# Tuning a minibinder against an immunity protein

The target is an Immunity protein 45 domain-containing protein from Comamonadaceae.

Target sequence: MSTKEPAIGGVKASWSPLSSWPSTLIYRGTVFRCLKAVWPYENVVDFMVVVDHESPCGFAFIVTTGYKAGHILVKLPVDARAPNAQALSTDWIIANWAYWIYPECPVECVRVIENYPSEVQIEDAALSAPRGLQMK

Starting minibinder: MTPEQRKFKREFERELAGIAKERFAAKNGRAPDPENPPELYDELPEVEAEYAAEFLARFKAEFG

Computed backbone of the complex, before any changes:
Amino acid sequence: MSTKEPAIGGVKASWSPLSSWPSTLIYRGTVFRCLKAVWPYENVVDFMVVVDHESPCGFAFIVTTGYKAGHILVKLPVDARAPNAQALSTDWIIANWAYWIYPECPVECVRVIENYPSEVQIEDAALSAPRGLQMK
Amino acid sequence: MTPEQRKFKREFERELAGIAKERFAAKNGRAPDPENPPELYDELPEVEAEYAAEFLARFKAEFG
Repeated sequence: MSTKEPAIGGVKASWSPLSSWPSTLIYRGTVFRCLKAVWPYENVVDFMVVVDHESPCGFAFIVTTGYKAGHILVKLPVDARAPNAQALSTDWIIANWAYWIYPECPVECVRVIENYPSEVQIEDAALSAPRGLQMK
Repeated sequence: MTPEQRKFKREFERELAGIAKERFAAKNGRAPDPENPPELYDELPEVEAEYAAEFLARFKAEFG
């Protein structure tokens, strides 16, 4: 049984390996899922590319999941930016992942998606959220 | 923050995680489950608060 992210209006909603990311550019809002993380924080952690005008390249990574969610992970240097683009260079990110970004997760264990998919369909306010939590 | 400074901080945070694991074990009579990180979420903030001044002192000593 395999669970795949849904496709939403022509936008790819599936995760792809960073090492084979199909674009030379990584845009704001892109998420990096690290399938290896530093315990005890989490076994999996996500980072998102955000615009940050105080960063030398104009972009930073924030943590979006787990204990450190909402924290700035790193502000990237000028060289991280793709020439003449409002985007990061994919090649630079891959080459500098270990030194600049998150050495605890090898590049080959990083998955990328352009945006978090929207999976919630709220048709009626009377629809109850599933209360499937049985554990505490 | 530079890559070297970030590495220093991660190493310090790893020390704090070790302290949190010990406190969890003392309270619960077992080691925390590495596959269930939220078990440490009560201990980590307390340890971080207790060692915040030490972090700043060590960071300043290392990097000025």

Every structure and binding outcome here is a computer prediction, not a measurement.

1. What does R6G/D33H/L40A do to the starting design? In the binder's first helix, Arg6 hydrogen-bonds to the backbone of target Leu73, Trp100 and Ile101 and rests against Val74. Loop residue Asp33 grazes target Trp39, while Leu40, in the second helix, lies against target Trp39 and Pro40. The variant is predicted to bind worse, so the starting design remains the parent. No reliable bound arrangement emerges. Losing the arginine's hydrogen bonds is a plausible cause, though the mutations cannot be separated.

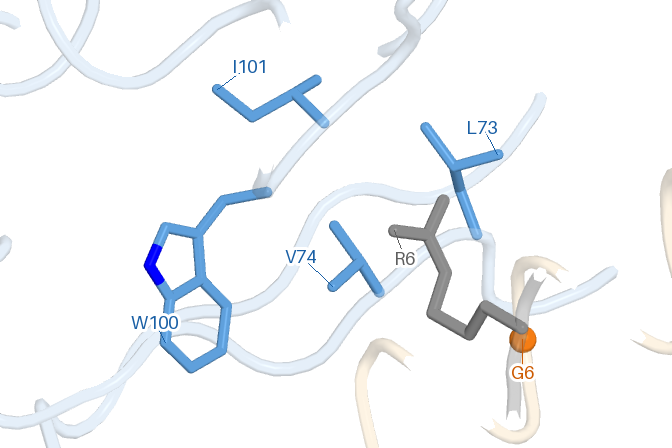
R6G near target Leu73, Val74, Trp100 and Ile101, with the old side chain gray, the new one orange and target residues blue. Dashes in these pictures mark polar contacts in a single prediction; only those that persist from model to model count as bonds in the text.

2. How does Y41W fare? Binder Tyr41, in the second helix, hydrogen-bonds to target Glu42 and to the backbone of target Tyr67, a residue it also leans on. The mutation is predicted to be advantageous and joins the parent. Trp41 nestles against target Tyr41, Gly66 and Tyr67 and hydrogen-bonds to the backbone of target Tyr41. Binder Pro37 and Leu44 gain contact with target Trp39 and Pro40, respectively, although binder Glu35 loses its hydrogen bond to target Asn43. The larger indole ring probably spans these target loops better while still offering a hydrogen-bond donor.

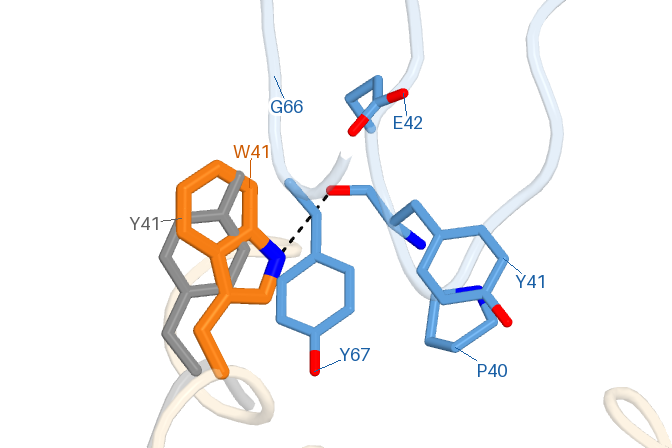
Y41W among target Pro40, Tyr41, Glu42, Gly66 and Tyr67.

3. What happens with L44F/E48I, further along the second helix? Binder Leu44 touches target Pro40, Tyr41 and Tyr67, and binder Glu48 both rests on that Tyr67 and hydrogen-bonds to it. This design is predicted to bind more weakly and is dropped. Phe44 keeps the leucine's partners, but Ile48 hardly reaches the tyrosine, and binder Lys21, Pro32 and Pro34 lose interactions with target Trp39. The missing hydrogen bond may matter, or the bulkier ring may nudge the binder out of position.

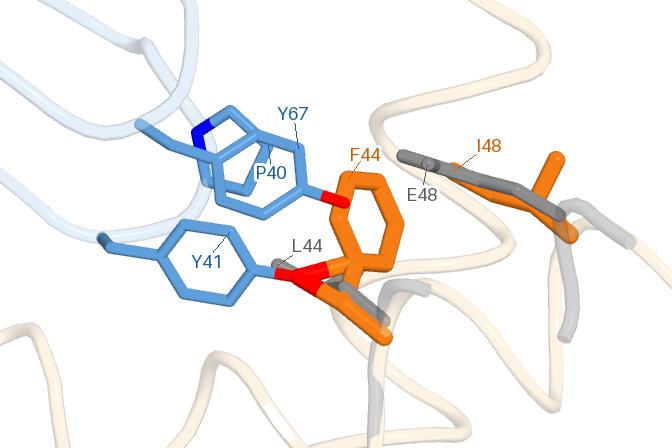
L44F/E48I beside target Pro40, Tyr41 and Tyr67.

4. What does reversing a charge with E13K do? Glu13, in the binder's first helix, forms a salt bridge with target Lys68. The swap is predicted to be damaging, and the parent stands. Lys13 only brushes target Tyr41, with which binder Pro37 loses contact. The likely problem is that an attractive charge pair has become two positive side chains.

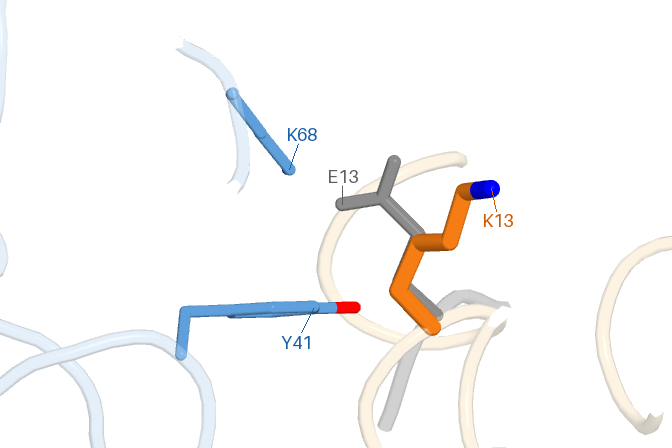
E13K with target Tyr41 and Lys68.

5. What about P3R, near the start of the first helix? Binder Pro3 sits against target Tyr99 and Trp100. With arginine there, the design is predicted to bind worse, so proline stays. Arg3 retains only Tyr99. Hydrogen bonds from binder Glu4 to target Tyr99 and from binder Arg6 to target Leu73 disappear, as does binder Leu44's contact with target Pro40. Proline's compact ring seems to suit this aromatic patch and may help seat its neighbors.

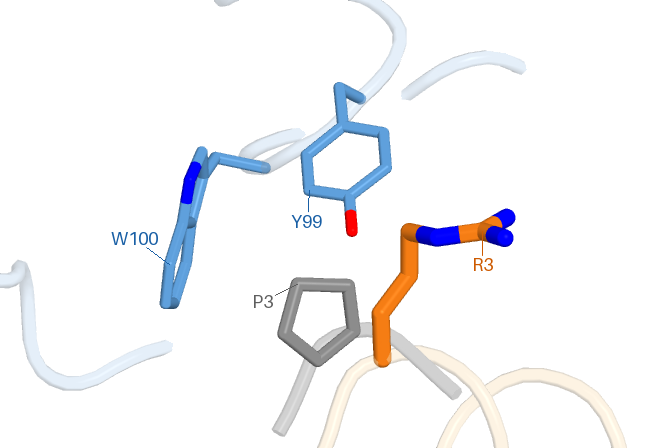
P3R next to target Tyr99 and Trp100.

6. How does the binder respond to P3G/P37Y? Its Pro3 contacts target Tyr99 and Trp100, while Pro37, early in its second helix, meets target Trp39, Tyr41 and Glu42. The variant is predicted to bind far worse and is discarded. There is no dependable model of the complex to explain why. Glycine may remove useful packing and stiffness at one site, while tyrosine may be too large for the other.

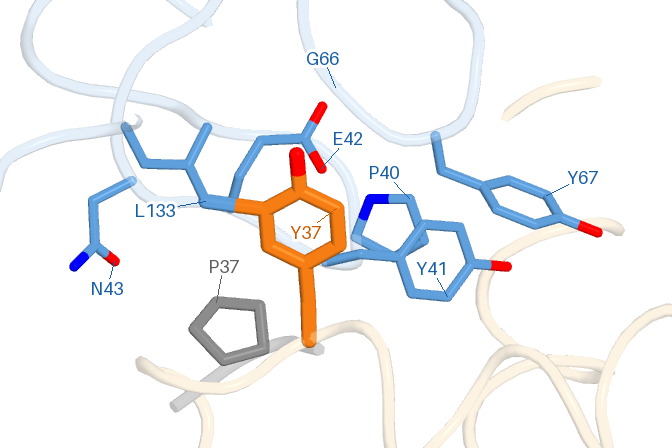
P37Y with surrounding target residues, including Pro40, Tyr41, Glu42, Asn43 and Tyr67.

7. Where does L40I/P45Q lead? In the binder's second helix, Leu40 touches target Trp39 and Pro40, and Pro45 touches target Tyr67. This design is predicted to bind more tightly and becomes the parent. Ile40 keeps only Trp39, and Gln45 stays on Tyr67. Binder Pro34 lets go of target Trp39, and binder Pro37 of target Tyr41, so the contacts do not explain the gain. Replacing a proline within the helix could relieve backbone strain.

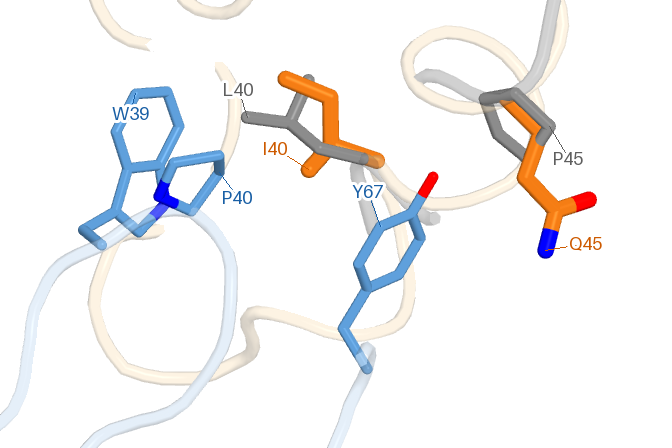
L40I/P45Q alongside target Trp39, Pro40 and Tyr67.

8. What comes of removing negative charges with E4L/E13Q? On the binder's first helix, Glu4 hydrogen-bonds to target Tyr99 and Glu13 pairs with target Lys68. The combination is predicted to be damaging and is not kept. Leu4 finds no lasting partner, Gln13 holds Lys68 through a hydrogen bond instead of a salt bridge, and binder Leu44 loses target Pro40. Together with trial 4, this suggests that the charge at position 13 matters, though Leu4 may share the blame.

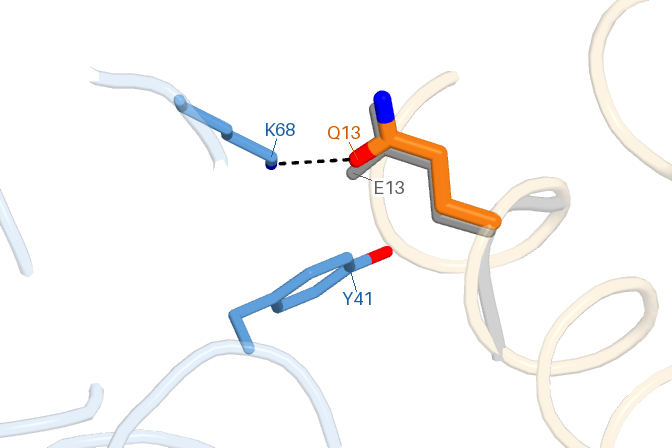
E13Q near target Tyr41 and Lys68.

9. What is the effect of W41Y/Q45M? In this parent, binder Trp41 hydrogen-bonds to the backbone of target Pro40 and Tyr41 and lies against target Tyr41, Gly66 and Tyr67. Binder Gln45 also touches Tyr67. Binding is predicted to be weaker, leaving the parent unchanged. The restored tyrosine and Met45 each contact and hydrogen-bond with Tyr67 alone. Binder Pro37 and Ile40 lose target Trp39, though Pro37 regains target Tyr41. The result fits the preference for tryptophan in trial 2, without excluding an effect of methionine.

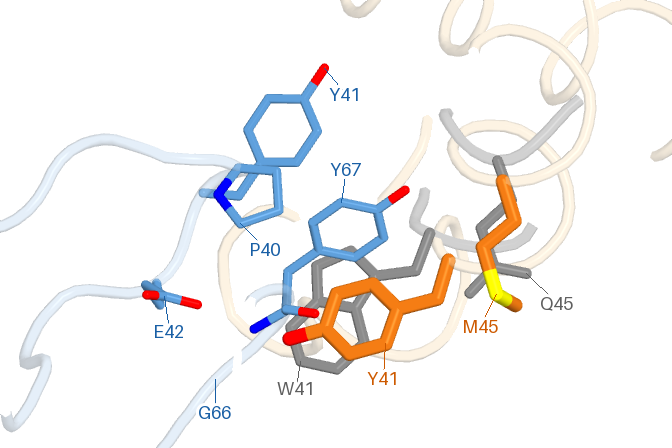
W41Y/Q45M amid target Pro40, Tyr41, Glu42, Gly66 and Tyr67.

10. How does E4S/E35R/P37K compare with the parent? Binder Glu4 hydrogen-bonds to target Tyr99, Glu35 in the binder's loop skims target Asn43, and binder Pro37 rests on target Trp39 and Glu42. The variant is predicted to bind far more weakly and is set aside. Ser4 and Arg35 make no stable contact, whereas Lys37 stretches along target Trp39 through Glu42 and hydrogen-bonds to Asn43. That wider reach may not make up for losing proline's rigidity and the Glu4 hydrogen bond.

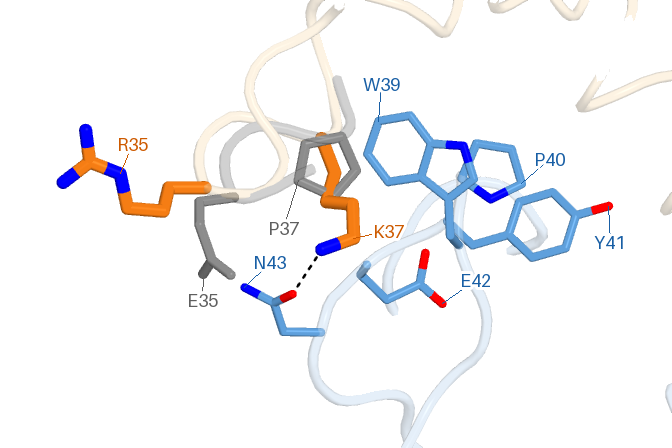
E35R/P37K beside the target loop from Trp39 to Asn43.

11. What does A26K/D42P change? Neither Ala26 in the binder's first helix nor Asp42 in its second has a steady contact with the target. The pair is predicted to be advantageous, and both mutations carry forward. The new residues also lack steady partners, and the only added contact is between binder Pro37 and target Asn43, which explains little. An indirect effect on the binder's shape or overall charge is possible.

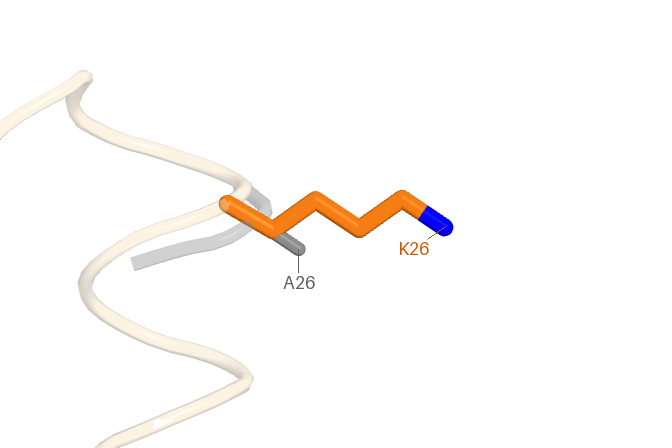
A26K, with no target residue close enough to be drawn.

12. What follows from P32G/I40V/Q45L? Binder Pro32, in the loop, and Ile40 both touch target Trp39, while binder Gln45 lies against target Tyr67. The design is predicted to bind better and takes over as parent. Gly32 scarcely reaches Trp39, Val40 shifts to target Pro40, and Leu45 stays on Tyr67. In the binder's first helix, Glu13 gains a backbone hydrogen bond with target Tyr41, Ala17 settles against that tyrosine, and Arg14 forms a salt bridge with target Glu104. Leucine plausibly suits an aromatic neighbor, and the smaller residues may let the first helix sit closer, but no single mutation can be credited.

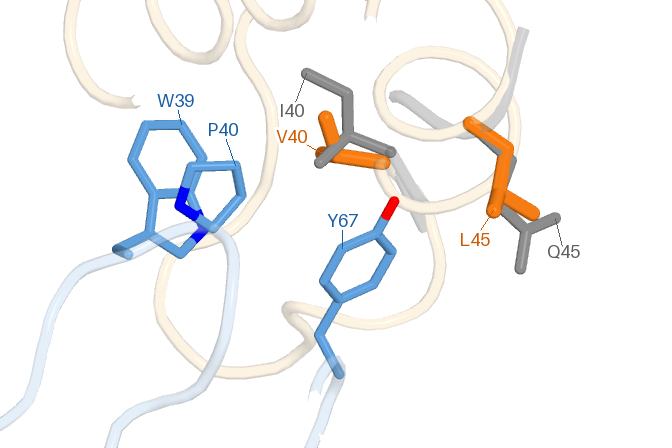
I40V/Q45L with target Trp39, Pro40 and Tyr67.

13. How does P34E/E48Q turn out? Pro34 in the binder's loop now makes a backbone hydrogen bond with target Asn43, and binder Glu48 still touches and hydrogen-bonds to target Tyr67. The pair is predicted to be severely damaging and is rejected. No trustworthy binding mode appears. Glutamine can still form hydrogen bonds, so a loosened loop is a reasonable suspect, though the lost charge at position 48 could also matter.

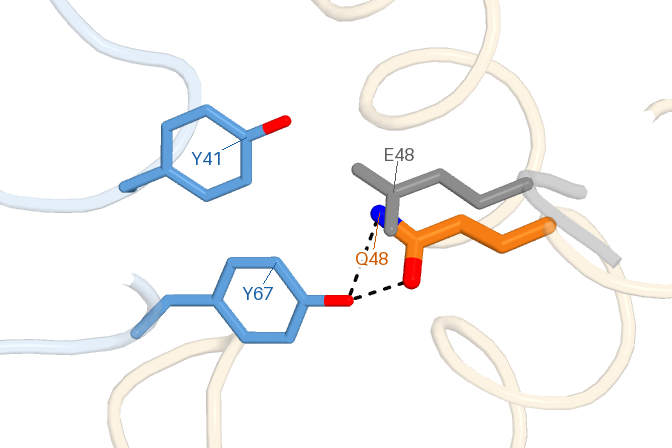
E48Q near target Tyr41 and Tyr67.

14. What does R6S/A17S/L44F bring? Binder Arg6 holds the backbone of target Leu73, Trp100 and Ile101, binder Ala17 touches target Tyr41, and binder Leu44 meets target Tyr41 and Tyr67. This variant is predicted to bind much worse, so the parent is retained. It cannot be placed on the target with confidence. Serine is probably too short to replace the arginine, although Phe44 also appeared in the predicted setback of trial 3.

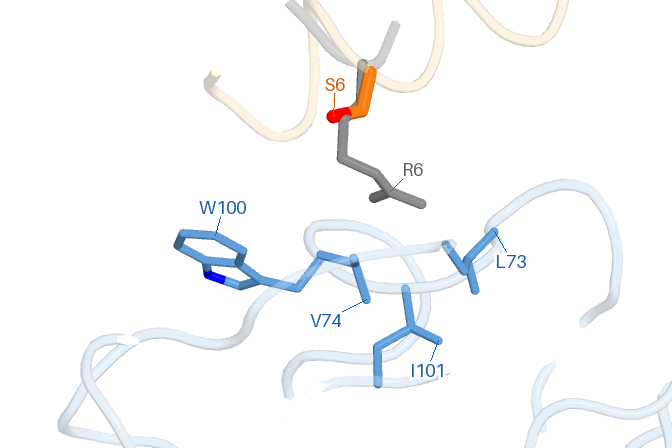
R6S beside target Leu73, Val74, Trp100 and Ile101.

15. And what of E4K/R6N/V40P? Binder Glu4 hydrogen-bonds to target Tyr99, binder Arg6 grips the target backbone beside Val74, and binder Val40 rests on target Pro40. The design is predicted to bind far more weakly and goes no further. Its contacts are too uncertain to read. Asparagine, like glycine and serine, lacks arginine's reach, but the charge reversal or a new proline in the second helix could also contribute.

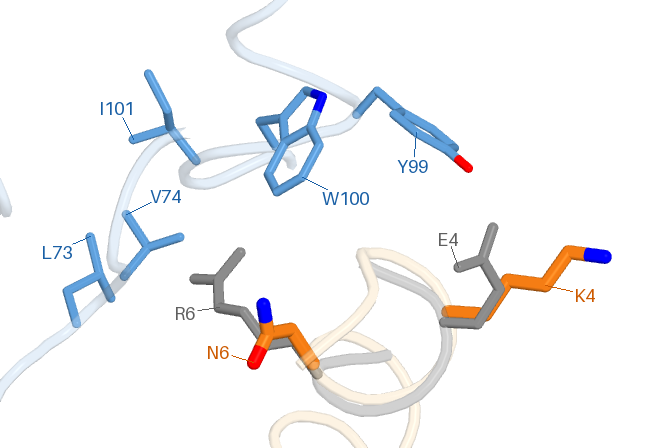
E4K/R6N among target Leu73, Val74, Tyr99, Trp100 and Ile101.

16. What does P34F do by itself? Binder Pro34 meets target Asn43 through a backbone hydrogen bond. The mutation is predicted to be highly damaging, and proline is kept. No convincing complex is modelled. Since trial 13 also replaced this residue, with a very different side chain, proline's restricted backbone may be what holds the loop in a suitable shape.

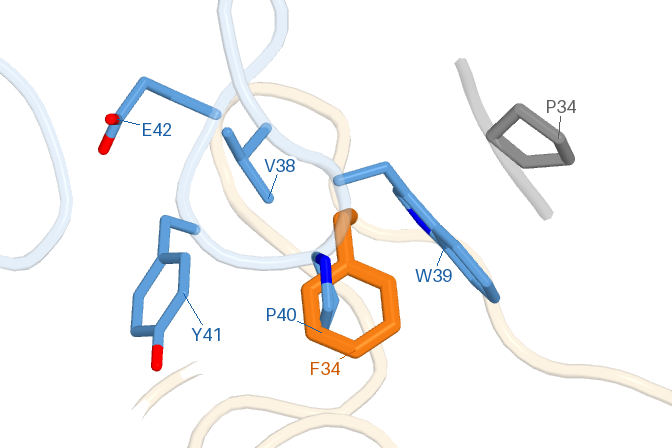
P34F laid onto the parent's pose, beside target Val38 through Glu42.

The best design overall comes from trial 12. It carries A26K/P32G/L40V/Y41W/D42P/P45L relative to the start and is predicted to bind far better, with a confidently modelled interface.

Final sequence: MTPEQRKFKREFERELAGIAKERFAKKNGRAGDPENPPEVWPELLEVEAEYAAEFLARFKAEFG

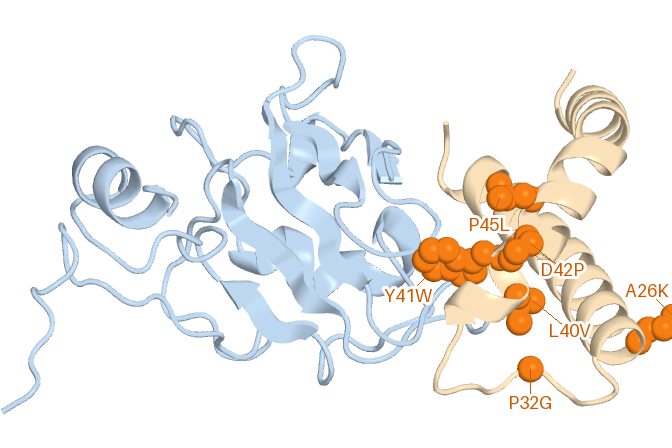
The whole final complex, with the target pale blue, the binder pale orange and side chains that differ from the start as orange spheres.

The predictions favor a binder whose second helix covers the target loops around Tyr41 and Tyr67. Tryptophan at binder position 41 is the only gain isolated by a single mutation, and it combines a broad aromatic surface with hydrogen bonding to the target backbone. Around it, the best design uses aliphatic Val40, Leu44 and Leu45, with Glu48 hydrogen-bonding to target Tyr67, though these positions were only changed in combinations.

Along the binder's first helix, the predictions favor compact Pro3 against target Tyr99 and Trp100, and negatively charged Glu13 opposite target Lys68. They also appear to favor a hydrogen-bond acceptor at position 4 and arginine's long reach at position 6. Binder Arg10 and Arg14 pair with target Glu104 but were never varied.

The changes to avoid, by these predictions, are a positive charge at binder position 3 or 13 and replacement of Pro34. Shortening Arg6, replacing Pro37 with a larger residue and putting phenylalanine at position 44 also look risky, although each was tried only alongside other mutations.